# An antibody Fv against a bacterial Rieske domain-containing protein

The target was a bacterial Rieske domain-containing protein, and the binder an antibody Fv, numbered sequentially along each chain.

Target sequence: MEPVVAQSELADGEMHACQVNGVDVLLCRVDGEYYAVADRCSHATQKLSVGRLRGHEVTCPLHGARFDVRDGRCLAAPASRPIKTFPVTLEGGKVNVTVTEEDKPARPQFGPLN

Starting design: VH: QVQLKESGPGLVAPSQSLSITCTVSGFSLSHKGVNWVRQPPGKGLEWLGMIRHNGHTYYNSALKSRLSISKDNSKSQVFLKMNSLHTDDTARYYCARENMLLMDYWGQGTTLTVSS VL: DIQMTQSPASLSASVGETVTITCRASGNILIFLAWYQQKQGKSPQLLVYYADDLVDGVPSRFSGSGSGTQYSLKINSLQPEDFGSYYCQHSSGFPYTFGGGTKLEIK

Backbone model:
């Protein structure tokens, strides 16, 4: 587990891109709750952090892909596999994200691009 | 190694309440959620609900008024509670790990019989 | 809520035959369909996920397909160990729901 940001530094509707244990992570705050997902759209060159968070949905600007930050599922066609999600814990006024070795990509992130 | 094990009362009278415990090992309840599924004798699978790693819960729409799912992360336990039991609640009750929208590991199940 | 209509409810087949089990969703579930195998007296086991991905160790004679509202599980060249019950299940949103199941019996 790794502290990412102080709780006071992220407001509802905001996103924070960071790197935890070598993995690109997007931390989101929605309705006082924190969620962490892989900061990757279906394209290896496109990060979700450059997109939009509306409610629990993050939208990639390149293809309009939409993901639910609570569990990583794709919300509309064209369908894709879910994006990875990571546990978030609150301790000492800080937001901590846990990324394990099992969470690291098994394949290069620059596989088939859309 | 990931394991889940259900334990419950076995036999309960109608109108009483059920409490079943799922004890997990090989993963943390702060990292992965757990689903509850039941199977009446000779019948199909019915999803009852789930609890996410962060404590959020979701329930079968028809049973929502009678169900409660909770957990204790420090004890590695997930709890299913069901009120106002009917004989139709007789089934084998399973817990299963939620992983990326999948139930990838299942317990052996525990049988509940609701009979007077 | 999304309802899963699974067919057939039962199926008799001989070793070596090819069978197909189908599931139809009452609304678009994209690809969020899983198949579970349950042998008599045992817990269900995840067999296929995200419509067409096989769990490691599942024989290649199993294949899943489909998108949107229509999904299939195909078993080529049935083996004795393939007989049992099969369930589809969607996870495209809450609540999750299972199909009614297919009991695959040896003829």
């Amino acid at each position: 587990m790794e502290p990412v940001v102080a709780q006071s530094e992220l407001a509802d509707g905001e996103m924070h891109a960071c790197q935890v244990n070598g993995v690109d992570v997007l931390l989101c705050r929605v309705d006082g709750e924190y969620y962490a997902v892989a900061d990757r759209c279906s394209h290896a060159t496109q990060k979700l952090s450059v997109g939009r968070l509306r409610g629990h949905e993050v939208t990639c600007p390149l293809h309009g892909a939409r993901f639910d930050v609570r569990d990583g599922r794709c919300l509309a066609a064209p369908a894709s596999r879910p994006i990875k999600t990571f546990p978030v814990t609150l301790e000492g006024g800080k937001v901590n994200v846990t990324v394990t070795e099992e969470d690291k990509p098994a394949r290069p992130q620059f596989g088939p691009l859309n | 190694q990931v394991q889940l094990k259900e334990s419950g009362p076995g036999l309960v009278a109608p109108s009483q309440s059920l409490s079943i415990t799922c004890t997990v090992s090989g993963f943390s309840l702060s990292h992965k959620g757990v689903n509850w599924v039941r199977q009446p004798p000779g019948k199909g699978l019915e999803w009852l609900g789930m609890i996410r790693h962060n404590g959020h819960t979701y329930y079968n729409s028809a049973l929502k008024s009678r169900l409660s799912i909770s957990k204790d992360n420090s004890k590695s336990q997930v709890f299913l509670k069901m009120n106002s039991l009917h004989t139709d609640d007789t089934a084998r009750y399973y817990c299963a790990r939620e992983n990326m929208l999948l139930m990838d590991y299942w317990g052996q199940g525990t049988t509940l019989t609701v009979s007077s | 809520d999304i309802q899963m209509t699974q067919s057939p409810a039962s199926l008799s087949a001989s070793v070596g035959e090819t069978v197909t089990i189908t599931c139809r969703a009452s609304g678009n579930i994209l690809i969020f369909l899983a198949w579970y195998q349950q042998k008599q007296g045992k817990s269900p086991q995840l067999l296929v996920y995200y419509a067409d991905d096989l769990v490691d160790g599942v024989p290649s004679r199993f294949s899943g397909s489909g998108s949107g509202t229509q999904y299939s599980l195909k078993i080529n060249s049935l083996q004795p160990e393939d007989f049992g019950s099969y369930y589809c299940q969607h996870s495209s949103g809450f609540p999750y729901t299972f199909g009614g199941g297919t009991k695959l019996e040896i003829k």

The starting design sat mainly on target loops. Heavy-chain Arg52 formed a salt bridge with target Asp71, while heavy-chain Met100 and Leu101 flanked target Pro82. Light-chain Leu30, Ile31, Phe32 and Tyr50 covered much of the target stretch from Arg73 to Pro82, and light-chain Asp53 paired with target Arg81.

All structures and changes in binding were computed, and none was checked by experiment. Each variant was built on, and compared with, the incumbent, the best design up to then.

## Heavy-chain Arg52 to Ser and His56 to Glu

Mutating heavy-chain Arg52 to Ser and His56 to Glu put the variant far behind in the prediction, with no reliable placement on the target. Arg52 had paired with target Asp71 and hydrogen-bonded to the Arg70 backbone, while His56 had rested against target Glu33. Losing a salt bridge and bringing two acids together could both have hurt.

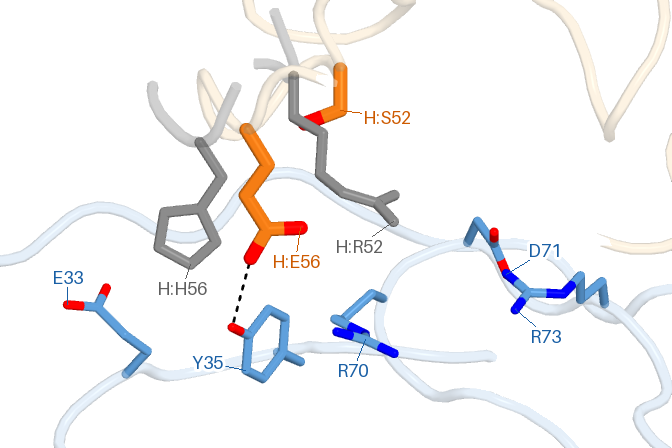
Heavy-chain Arg52 to Ser and His56 to Glu with target Glu33, Arg70 and Asp71, showing old side chains in gray, new ones in orange and target residues in blue. Here and below, any dashes link polar atoms that lie close in one sampled model; the discussion ignores those that don't recur across predictions.

## Light-chain Leu30 to Ile and Ser91 to Asp

With light-chain Leu30 changed to Ile and Ser91 to Asp, the variant came out far behind and could not be placed with confidence. Leu30 had lain along target Leu75, Ala76, Ala77 and Ala79; Ser91 had only grazed target Arg73. Altered branching or a partly buried charge might have been responsible.

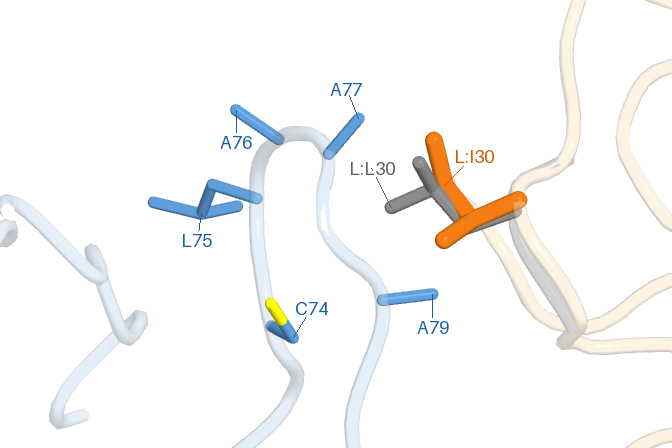
Light-chain Leu30 to Ile, laid onto the earlier design's pose, with target Leu75, Ala76, Ala77 and Ala79.

## Heavy-chain Leu101 to Ile

Heavy-chain Leu101 to Ile, alone, fell far behind in the prediction. Leucine had nestled among target Asp71, Arg73 and Pro82, whereas the variant had no dependable binding geometry. Isoleucine is equally large but branches nearer the backbone, suggesting that shape mattered here beyond hydrophobicity.

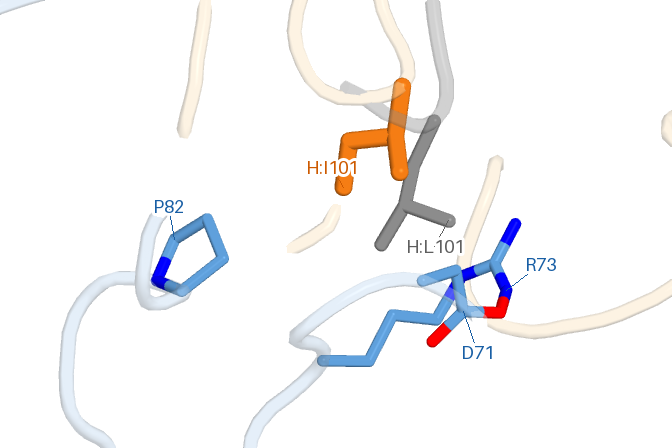
Heavy-chain Leu101 to Ile with target Asp71, Arg73 and Pro82.

## Heavy-chain Asn99 to Tyr

Heavy-chain Asn99 to Tyr came out ahead and became the incumbent. Asparagine had made no lasting target contact. Tyrosine hydrogen-bonded to the backbone of target Glu102 and leaned on Pro108, and heavy-chain Lys32 gained a salt bridge to target Asp103. This added reach apparently outweighed small losses at target Arg70 and Ala79.

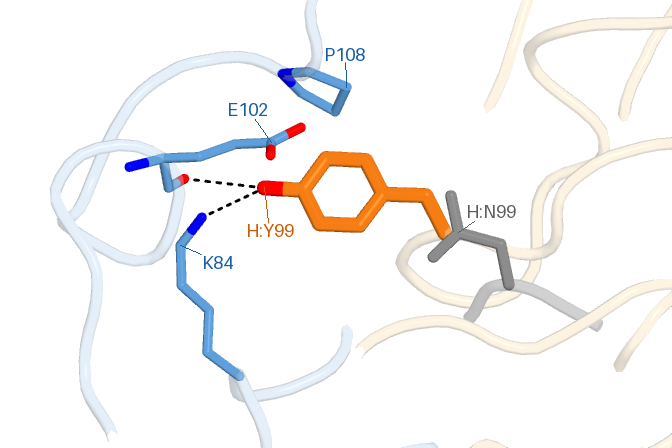
Heavy-chain Asn99 to Tyr with target Lys84, Glu102 and Pro108.

## Light-chain Tyr49 to Asp

The prediction left light-chain Tyr49 to Asp far behind. This framework tyrosine had lain against target Pro108 and Phe110, and aspartate kept neither contact. The pose shifted, and heavy-chain Leu102 and Asp104 also lost target Phe110. A short, charged side chain was probably a poor partner for that nonpolar surface.

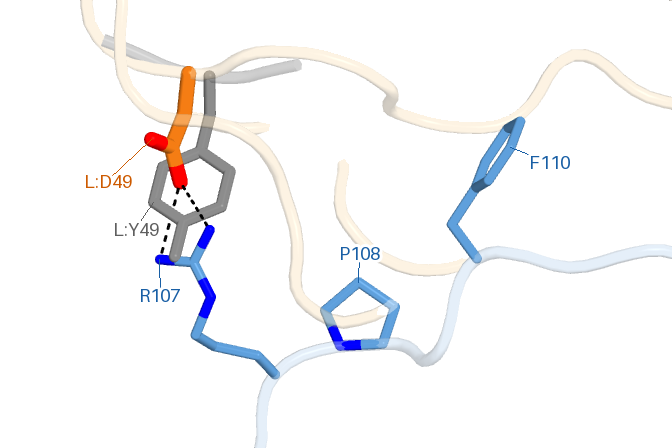
Light-chain Tyr49 to Asp with target Arg107, Pro108 and Phe110.

## Light-chain Phe32 to Met and Gly93 to Ser

Light-chain Phe32 to Met with Gly93 to Ser moved ahead in the prediction, and both were kept. Methionine retained target Pro82 but gave up phenylalanine's contacts with Arg73 and Cys74; serine, like glycine, only brushed target Arg73. Elsewhere, light-chain Ile31 regained target Ala79. Flexible methionine may have let the loop settle, but neither mutation could be credited separately.

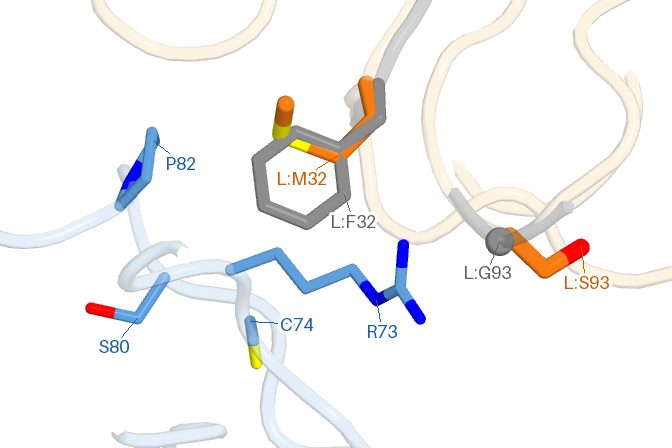
Light-chain Phe32 to Met and Gly93 to Ser with target Arg73, Cys74 and Pro82.

## Heavy-chain Arg52 to Tyr and light-chain Ile31 to Phe

The variant pairing heavy-chain Arg52 to Tyr with light-chain Ile31 to Phe came out behind. Tyrosine still touched target Asp71 and hydrogen-bonded to Thr85, but could not form the salt bridge. Phenylalanine traded target Ala79 and Arg81 for Ser80. The new contacts apparently did not repay the old ones.

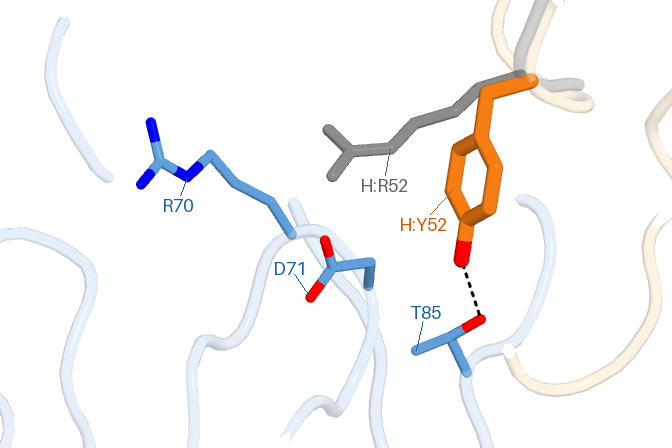
Heavy-chain Arg52 to Tyr with target Arg70, Asp71 and Thr85.

## Heavy-chain Arg97 to His

Heavy-chain Arg97 to His trailed the incumbent in the prediction. Arginine had formed a salt bridge with target Glu102; histidine, shorter and mostly neutral, found no steady partner. The pose moved, and heavy-chain Lys32 and Tyr99 lost contacts with target Glu102 and Asp103, suggesting that arginine had anchored this acidic patch.

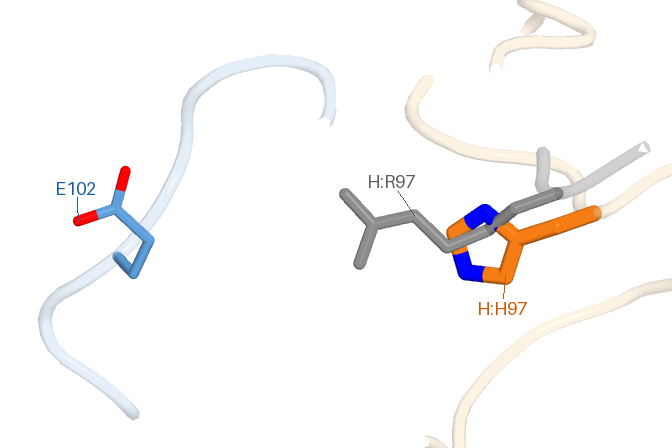
Heavy-chain Arg97 to His with target Glu102.

## Light-chain Tyr49 to Trp and Tyr50 to Phe

Changing light-chain Tyr49 to Trp and Tyr50 to Phe set the variant behind. Phe50 kept the contacts with target Arg81 and Pro82, but Trp49 met target Pro108 instead of Phe110. Heavy-chain Tyr99 lost its hold on target Glu102, Asp103 and Phe110. The larger ring may have rearranged this region, though the missing hydroxyl at light-chain position 50 could also have mattered.

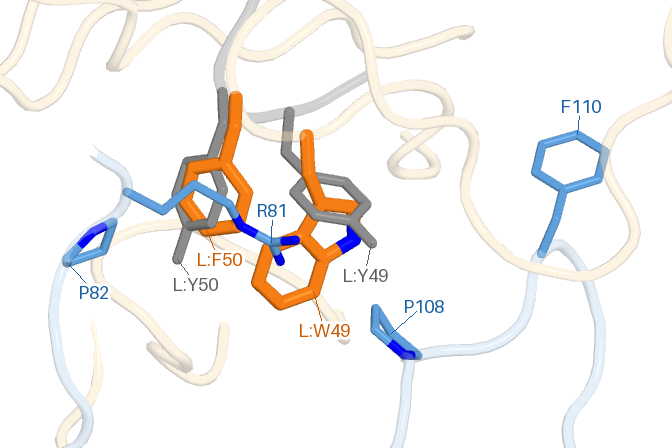
Light-chain Tyr49 to Trp and Tyr50 to Phe with target Arg81, Pro82, Pro108 and Phe110.

## Light-chain Asp56 to Glu

Light-chain Asp56 to Glu came out about level, so the incumbent stayed. Both residues made a backbone-to-backbone hydrogen bond with target Phe110, which plausibly made side-chain length unimportant.

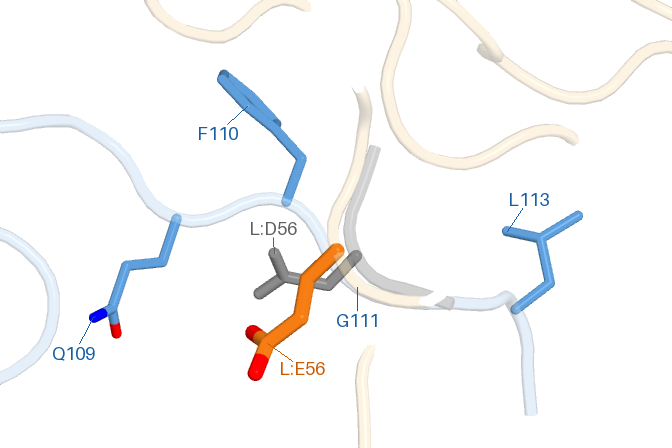
Light-chain Asp56 to Glu with target Gln109, Phe110 and Gly111.

## Heavy-chain Leu101 to Tyr and light-chain Leu30 to Phe

Heavy-chain Leu101 to Tyr with light-chain Leu30 to Phe finished far behind in the prediction. Tyrosine kept leucine's neighbours and added a hydrogen bond to the target Asp71 backbone, while phenylalanine retained target Leu75, Ala76 and Ala79 but lost Ala77. Heavy-chain Arg52, however, lost its salt bridge to target Asp71. Crowding by the rings was a possible cause, though the contacts did not account for so large a drop.

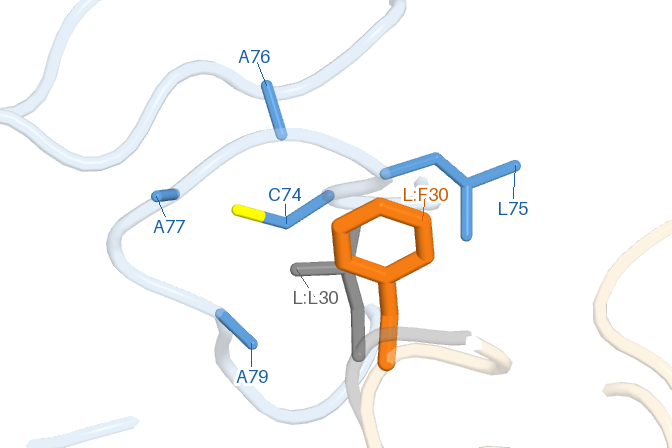
Light-chain Leu30 to Phe with target Leu75, Ala76, Ala77 and Ala79.

## Heavy-chain Arg52 to Glu and light-chain Tyr50 to Arg

Heavy-chain Arg52 to Glu plus light-chain Tyr50 to Arg landed far behind, with no credible bound arrangement. In the earlier pose, glutamate would have faced target Asp71, arginine's former partner, and the new arginine would have replaced a ring lying against target Arg81 and Pro82. Repulsion at either site could have contributed.

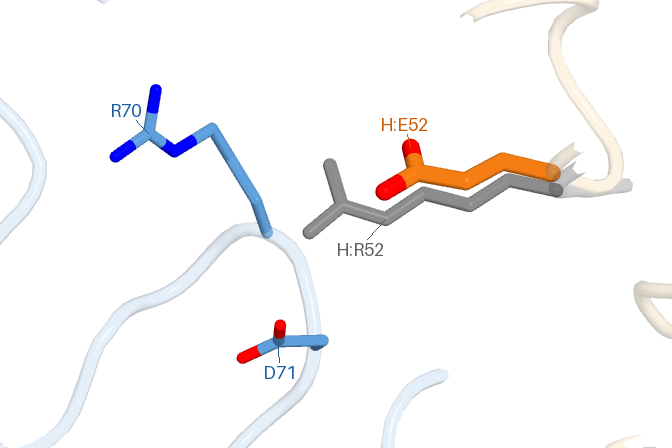
Heavy-chain Arg52 to Glu, laid onto the earlier design's pose, with target Arg70 and Asp71.

## Light-chain Asp52 to Glu and Phe94 to Glu

Light-chain Asp52 to Glu and Phe94 to Glu together came out ahead, giving a new incumbent. Glu52 preserved the salt bridge to target Arg81. Glu94 replaced a ring's contact with target Arg73 by a salt bridge, although it also lay near acidic target Asp71. That new charge pair was a plausible source of the gain, but was never tested alone.

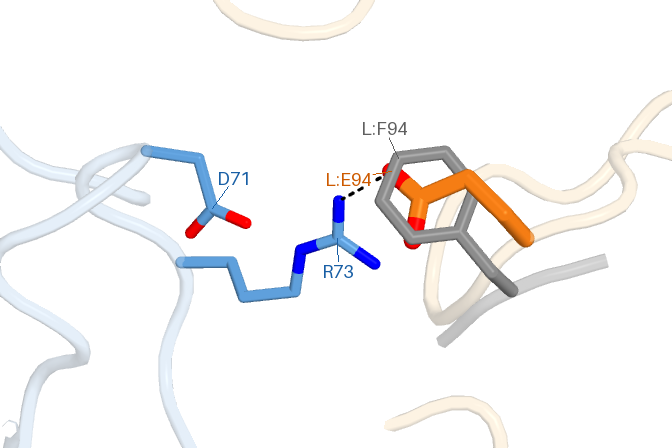
Light-chain Phe94 to Glu with target Asp71 and Arg73.

## Heavy-chain Tyr99 to Leu and light-chain Leu30 to Val

The prediction placed heavy-chain Tyr99 to Leu with light-chain Leu30 to Val behind. Leu99 touched target Asp103 and Pro105 but lacked tyrosine's hydrogen bond to Asp103 and its contact with Phe110. Valine exchanged target Leu75 for Cys74. The pose shifted, and heavy-chain Met100 lost target Lys84 and Pro108. Either smaller side chain may have loosened the fit.

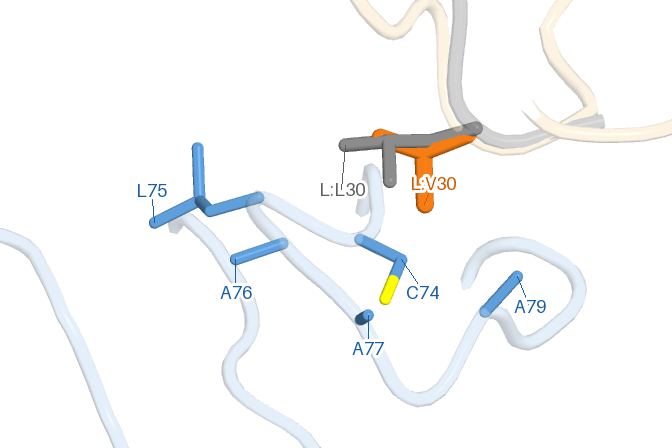
Light-chain Leu30 to Val with target Cys74, Leu75, Ala76 and Ala79.

## Heavy-chain His31 to Asn and Met103 to Leu

With heavy-chain His31 mutated to Asn and Met103 to Leu, the variant pulled ahead and was kept. Asparagine retained target Pro87 but dropped histidine's contacts with Thr98, Thr100 and Asp103. Neither residue at heavy-chain position 103 steadily touched the target. Heavy-chain Tyr99 gained a hydrogen bond to the target Glu102 backbone, while heavy-chain Lys32 and Arg52 lost salt bridges to target Asp103 and Asp71. These contacts left the improvement unexplained.

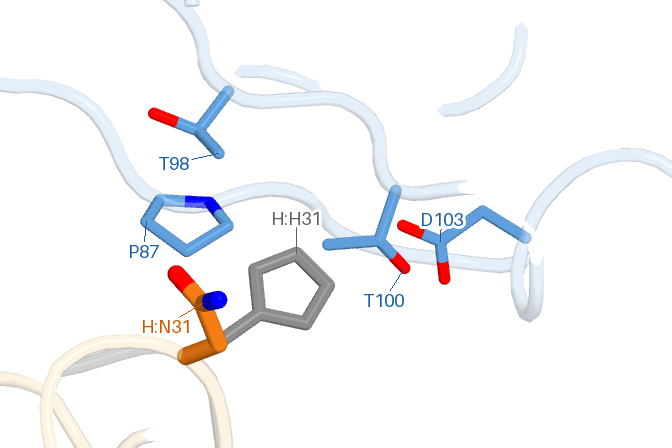
Heavy-chain His31 to Asn with target Pro87, Thr98, Thr100 and Asp103.

## The final design

That variant was the overall best, far ahead of the start in the prediction and with a confidently modelled interface. It carried heavy-chain Asn31, Tyr99 and Leu103, and light-chain Met32, Glu52, Ser93 and Glu94.

Final design: VH: QVQLKESGPGLVAPSQSLSITCTVSGFSLSNKGVNWVRQPPGKGLEWLGMIRHNGHTYYNSALKSRLSISKDNSKSQVFLKMNSLHTDDTARYYCAREYMLLLDYWGQGTTLTVSS VL: DIQMTQSPASLSASVGETVTITCRASGNILIMLAWYQQKQGKSPQLLVYYAEDLVDGVPSRFSGSGSGTQYSLKINSLQPEDFGSYYCQHSSSEPYTFGGGTKLEIK

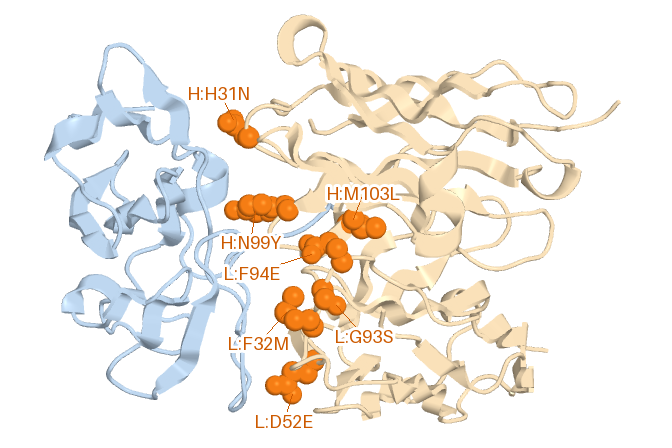
The final complex, with the target pale blue, the binder pale orange and side chains that differ from the start as orange spheres.

## What this target wants from a binder

The predictions favored complementary charges: heavy-chain Arg97 and Lys32 at target Glu102, light-chain Glu52 and Asp53 at target Arg81, and light-chain Glu94 at target Arg73. They also favored tyrosine at heavy-chain 99, which combined hydrogen bonds to target Glu102 and Asp103 with a ring against Phe110, and at light-chain 49, beside the same phenylalanine.

Around target Pro82, the preferred side chains were heavy-chain Leu101 and light-chain Met32 and Tyr50, with light-chain Leu30 along the neighbouring target Leu75, Ala76 and Ala79. The clearest evidence came from single mutations at heavy-chain 97, 99 and 101 and light-chain 49.

The predictions argued against isoleucine at heavy-chain 101, histidine at heavy-chain 97 and aspartate at light-chain 49. Every variant replacing light-chain Leu30 or heavy-chain Arg52 also fell behind, though always with a second mutation, and Arg52 no longer formed its salt bridge in the final model. Overall, the predictions favored keeping the closely fitted nonpolar side chains and extending toward charged target residues around them.